The target is a MoaD/ThiS family protein from Caulobacterales.

Target sequence: MDERRRGRELAADLRPSAGNLLRRGGAPRMISVFVPSQLTAYTGGVTRVQAQGGTVGAVLDDLDRAYPGLKFRVIDEQDRVRRHMRLFVGQEETRDVRRSIAPGEELLIFGALSGG

Starting binder: RLRRFARRLRRRVEELRRSPEIGLKLYLGVDVPMPDGTYYRIRAFLELVAPGEVSVMVLFQRIPPEGVYDEAEANSLDAVLAKIEEIARQ

Folding the sequences together gives this model.
């Protein structure tokens, strides 16, 4: 198996597992989001959460409604990803909040820790 | 499978450390079946952030046939290799 050829995969087999309060209207288009340990103080210690949205920005807006203050740890007031933050949709890094997130994709949020 | 991934990860990190191309990114992933019917999905995101300095960000997910994800991140090569050894003992 070639890791560099593990391209984009729209997997319908992702399972939300935590019993959390992500049923805000029972809507489809829930996006699974990984929250790094540097930010889990905002989520009460939970690293995997669900949010609504079709873009990175929309997902971050929804996360901020559920977890006030989380959005500004990730992007600034001009919607630019902060220098120490890295965002991935699937396997592809993005710094653009307008990046679409398709059903079955997920958003990964990392903080840069090594090397500084 | 785990040992092969660990060797490839070490190799890719060393290749990046020697690269002159600041900002170069590499991605590695593997799914590793476990004896209890679950599997680990391991995704590594590498970047050369300065001369000789490689950012290592790895997400470990343990995926049962149903239900709960068990996740851990590792942010250095040493932490990743330690987690891989932990998984190998299962």

All structures here are computed, and every effect on binding is a prediction from a modelled interface, not a measurement.

## Design 1: V68I

Problem: Binder Val68, in a loop, has no stable target contact. What does V68I do?

Solution: Computed binding is about level, so the starting binder remains the template, the best design so far. The binder shifts, but Ile68 finds no lasting partner either.

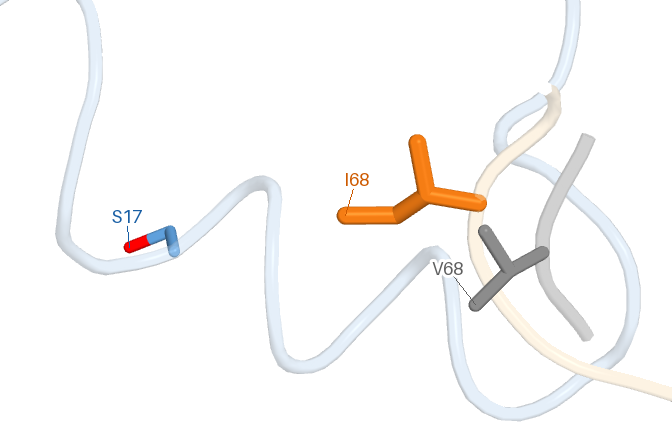
V68I near target Ser17, with the old side chain gray, the new one orange and target residues blue. The close-ups each come from a single predicted structure, whose polar contacts are dashed; the text goes by what most predictions agree on, which may be fewer bonds.

## Design 2: E47S

Problem: Binder Glu47, on strand 2, forms a salt bridge with target Arg86 but lies near target Glu93. How does E47S fare?

Solution: It is expected to help and enters the template. Ser47 only grazes both residues. Relief from repulsion by Glu93 may outweigh the lost bridge.

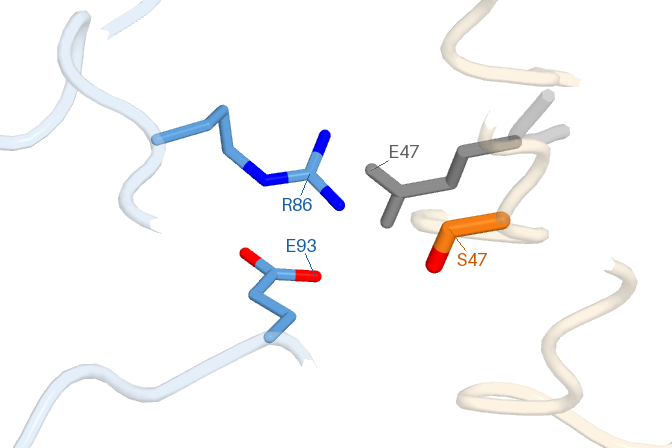
E47S with target Arg86 and Glu93.

## Design 3: E73S

Problem: On strand 4, binder Glu73 rests against target Phe34, Pro36 and Phe110 and hydrogen-bonds to Ser37, including its backbone. What follows from E73S?

Solution: Computed binding goes down. Ser73 keeps the phenylalanine contacts but loses Pro36 and Ser37, probably because it is too short.

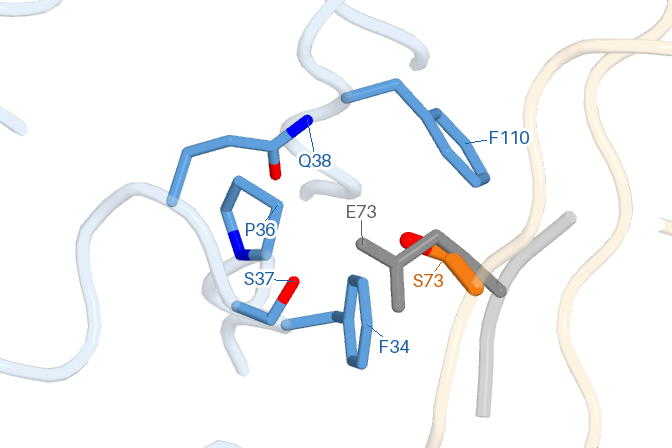
E73S with target Phe34, Pro36, Ser37, Gln38 and Phe110.

## Design 4: Y27R/L59I

Problem: Binder Tyr27 (strand 1) lies against target Gln91, and binder Leu59 (strand 3) against target Phe34 and Leu108. What does Y27R/L59I do?

Solution: The pair is expected to hurt greatly. In a shifted pose, Arg27 still touches Gln91 and hydrogen-bonds to its backbone, while Ile59 adds target Phe110. These gains do not explain the loss, and neither change can yet be singled out.

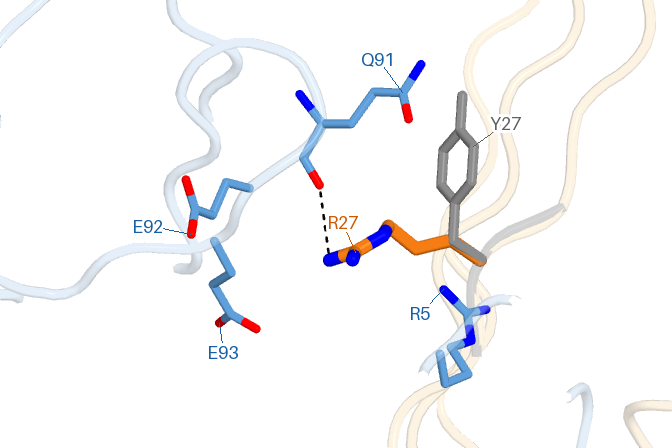
Y27R with target Arg5, Gln91, Glu92 and Glu93, the old binder overlaid on the new pose.

## Design 5: E73A

Problem: E73A puts a methyl group where binder Glu73 hydrogen-bonds to target Ser37. What happens?

Solution: The design is less likely to bind, by the model. The binder moves, and Ala73 touches only target Phe34 and Phe110. As with serine, losing Pro36 and Ser37 is the likely cost.

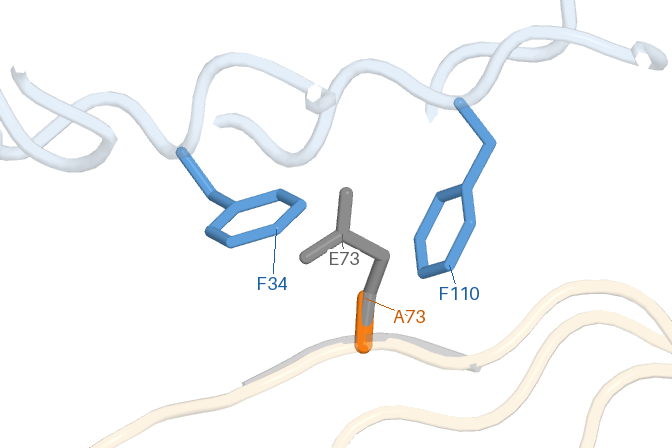
E73A with target Phe34 and Phe110, the old binder overlaid on the new pose.

## Design 6: L59I

Problem: Binder Leu59 meets target Phe34 and Leu108. What does L59I do alone?

Solution: It is expected to reduce affinity. Ile59 keeps both contacts and adds target Phe110, but branching next to the backbone may fit this hydrophobic patch less well. Design 4 lost more, suggesting that Y27R also hurt there.

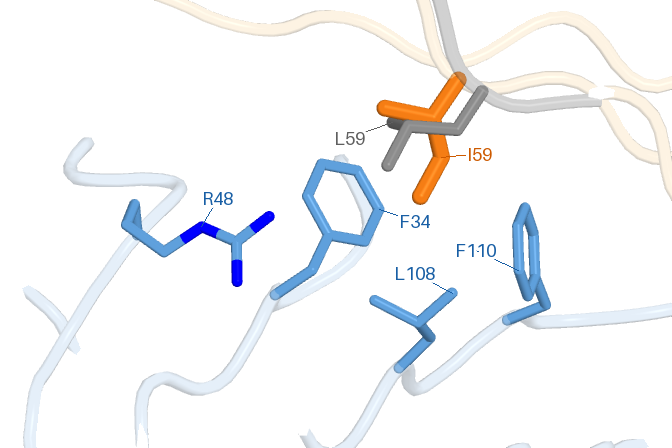
L59I with target Phe34, Arg48, Leu108 and Phe110.

## Design 7: R43W

Problem: Binder Arg43, on strand 2, pairs with target Glu106 near the like-charged target Arg48. How does R43W fare?

Solution: Computed binding drops sharply, and the model cannot place the binder reliably. Tryptophan cannot form the salt bridge, and its bulk may suit this charged spot poorly.

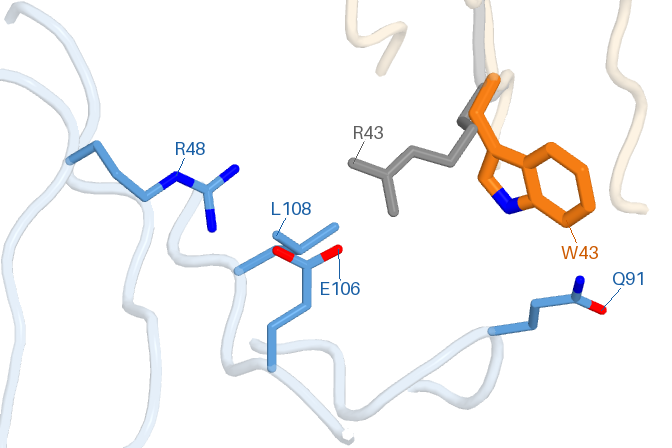
R43W overlaid on the earlier pose, with target Arg48, Gln91, Glu106 and Leu108.

## Design 8: E73Y

Problem: E73Y brings an aromatic ring to where binder Glu73 meets target Phe34, Pro36, Ser37 and Phe110. What results?

Solution: The design is far less likely to bind, by the model. Its placement is too uncertain to assign contacts. The ring may be too large and unable to reproduce the bonds to Ser37.

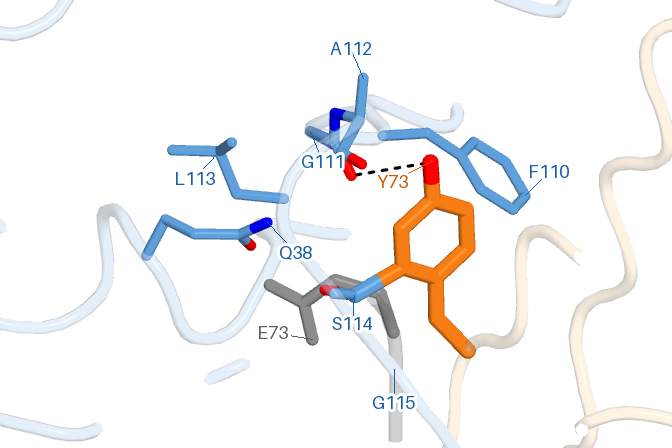
E73Y with target Gln38 and the stretch from Phe110 to Gly115.

## Design 9: E73I

Problem: Binder Glu73 makes both nonpolar contacts and hydrogen bonds to target Ser37. What does the purely nonpolar E73I do?

Solution: It is expected to hurt badly, and no dependable pose emerges. Isoleucine's side chain cannot hydrogen-bond, and its branching may crowd the site.

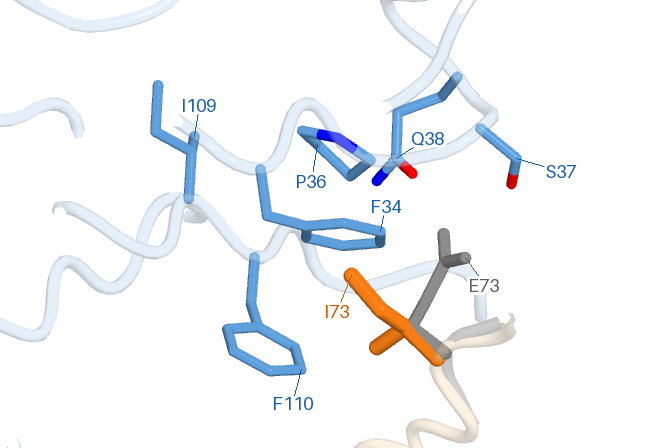
E73I overlaid on the earlier pose, with target Phe34, Pro36, Ser37, Gln38, Ile109 and Phe110.

## Design 10: F45V/S47N

Problem: On strand 2, binder Phe45 nestles among target Phe88, Gln91, Leu108 and Phe110, while binder Ser47 skims target Arg86 and Glu93. What follows from F45V/S47N?

Solution: Computed binding falls steeply, leaving the binder's position unclear. Valine probably underfills the ring's space, but Asn47 could also be responsible.

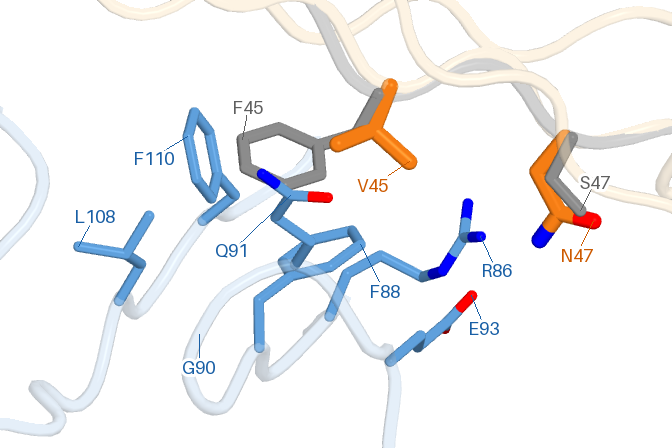
F45V/S47N overlaid on the earlier pose, with target Arg86, Phe88, Gln91, Glu93, Leu108 and Phe110 among the residues drawn.

## Design 11: R12A/G29A

Problem: Neither binder Arg12 (helix 1) nor Gly29 (strand 1) has a persistent target contact. What does R12A/G29A do?

Solution: The pair is expected to enhance affinity, and both changes join the template. Neither alanine engages the target, so contacts offer no explanation. A steadier binder fold is possible, but neither change can be credited alone.

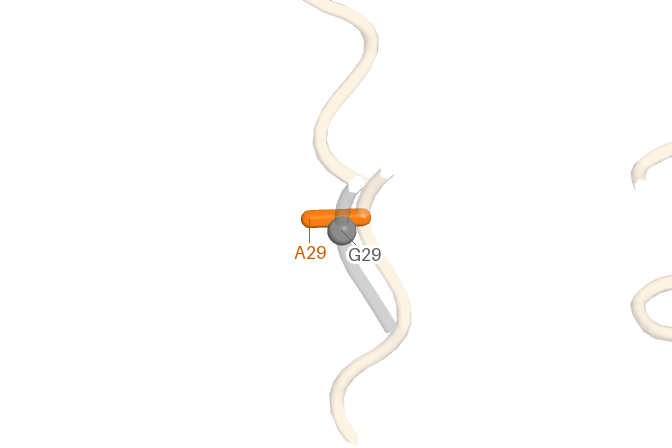
G29A, with no target residue close enough to draw.

## Design 12: Y69L/E73D

Problem: Binder Tyr69, in a loop, has no regular partner here, while binder Glu73 hydrogen-bonds to target Ser37. How does Y69L/E73D fare?

Solution: Computed binding goes down. Leu69 also lacks a partner, and Asp73 keeps glutamate's contacts in a shifted pose. The shorter acid may pull the binder out of position, though Y69L could contribute.

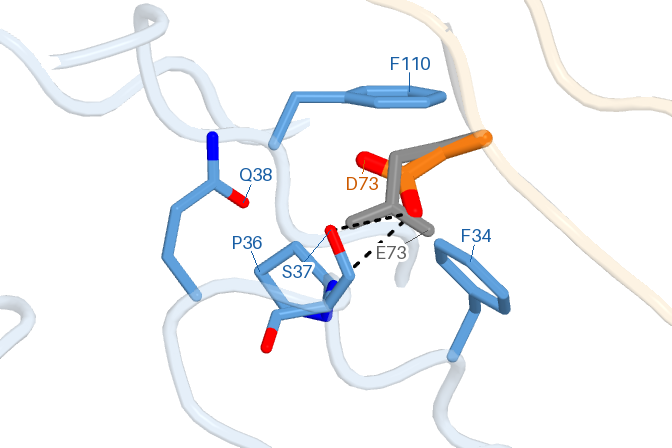
E73D with target Phe34, Pro36, Ser37, Gln38 and Phe110, the old binder overlaid on the new pose.

## Design 13: V49D

Problem: Binder Val49, on strand 2, only brushes target Arg86. What does V49D do?

Solution: The design is more likely to bind, by the model, and becomes the template. Asp49 forms a salt bridge with Arg86, the pose adjusts, and binder Met57 gains contact with target Phe88. An acid here probably serves Arg86 without the repulsion from target Glu93 that Glu47 faced.

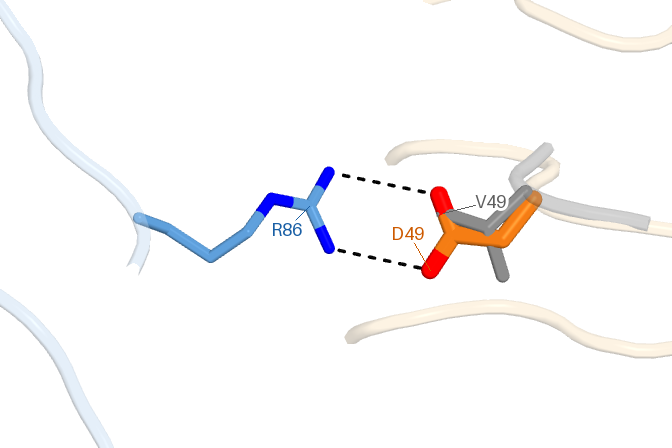
V49D with target Arg86.

## Design 14: E73V

Problem: Binder Glu73 still contacts target Phe34, Pro36, Ser37 and Phe110. What happens with E73V?

Solution: A large drop in affinity is expected. Val73 retains only Phe34. As the binder shifts, its Met57 leaves target Phe88 and its Asn75 loses a hydrogen bond to the backbone of target Gly111. Glu73 thus seems to hold neighboring contacts in place.

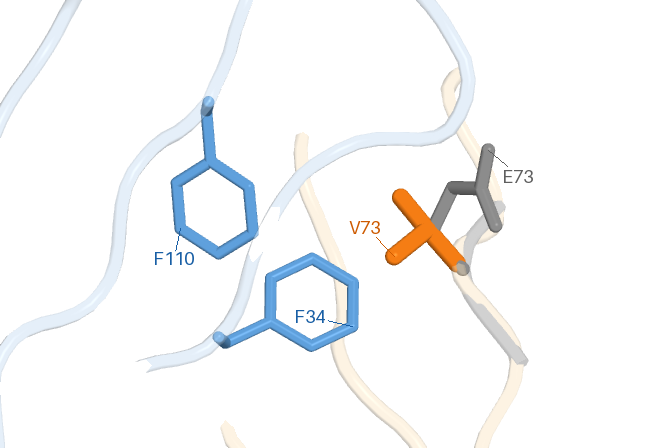
E73V with target Phe34 and Phe110, the old binder overlaid on the new pose.

## Design 15: S47N/V68T

Problem: Binder Ser47 lightly touches target Arg86 and Glu93, and binder Val68 now grazes target Val46 and Thr47. What does S47N/V68T do?

Solution: Computed binding goes far down. Asn47 touches the same residues just as lightly, and Thr68 has no lasting contact. The pose shifts, parting binder Lys25 from the like-charged Arg86. None of this explains so large a loss.

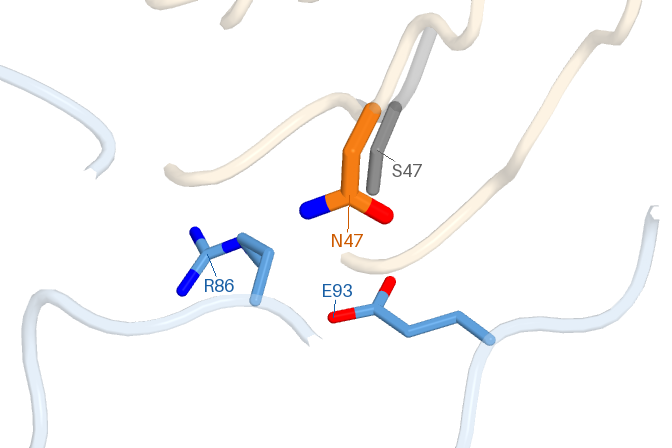
S47N with target Arg86 and Glu93.

## Design 16: V68T

Problem: Binder Val68 sits at the fringe of target Val46 and Thr47. What does V68T do alone?

Solution: Computed binding is essentially unchanged, and the template stays. The pose moves and Thr68 loses those faint contacts. This points to S47N as the main cause of the loss in design 15, perhaps because asparagine fits awkwardly beside target Arg86 and Glu93.

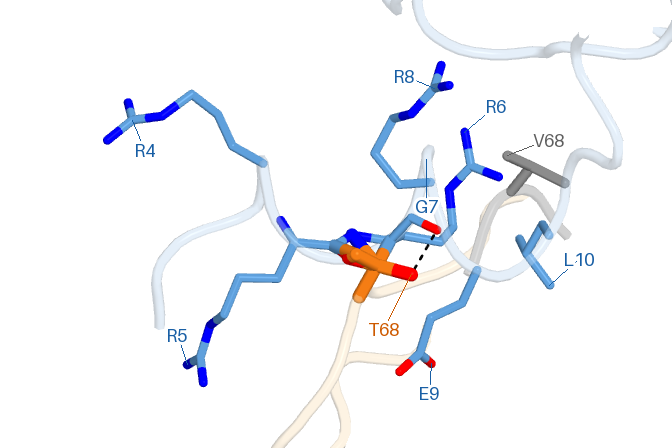
V68T with target Arg4 through Leu10, the old binder overlaid on the new pose.

## What the target wants

The best design is design 13, carrying R12A/G29A/E47S/V49D. By the model, it is far more likely to bind than the start, and its interface is predicted with confidence.

Final binder: RLRRFARRLRRAVEELRRSPEIGLKLYLAVDVPMPDGTYYRIRAFLSLDAPGEVSVMVLFQRIPPEGVYDEAEANSLDAVLAKIEEIARQ

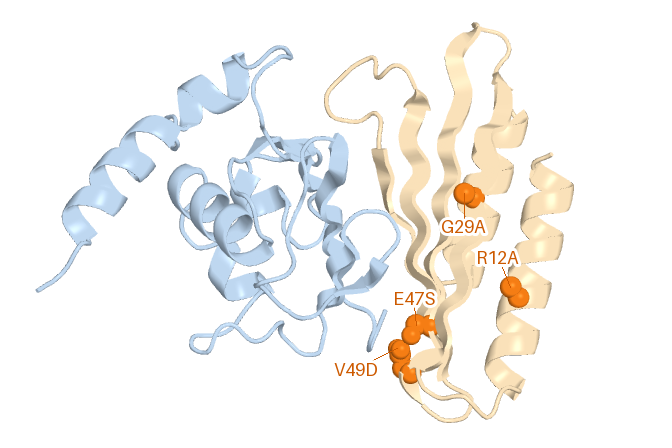
The final complex, with the target pale blue, the binder pale orange and side chains that differ from the start as orange spheres.

The predictions favor hydrophobic binder side chains over target Phe34, Phe88, Leu108 and Phe110. Binder Phe45, Met57 and Leu59 supply them, although only position 59 was changed alone. Beside them, binder Tyr27 covers target Gln91.

Around this center, the predictions favor matched polar groups. Binder Glu73 reaches target Ser37, and every replacement tried is expected to hurt, aspartate having been tested only alongside Y69L. Binder Arg43 pairs with target Glu106. Target Arg86 is best served by an acid at binder position 49, with a small serine at 47. Binder Lys25 and Glu71, both untested, add salt bridges to target Glu93 and Arg48, respectively.

The model argues against bulky or nonpolar residues at binder position 73, tryptophan at 43, isoleucine at 59, glutamate or probably asparagine at 47, and probably arginine at 27. Position 68 tolerates both substitutions tried, while alanines at 12 and 29 are favored as a pair despite making no steady contact with the target.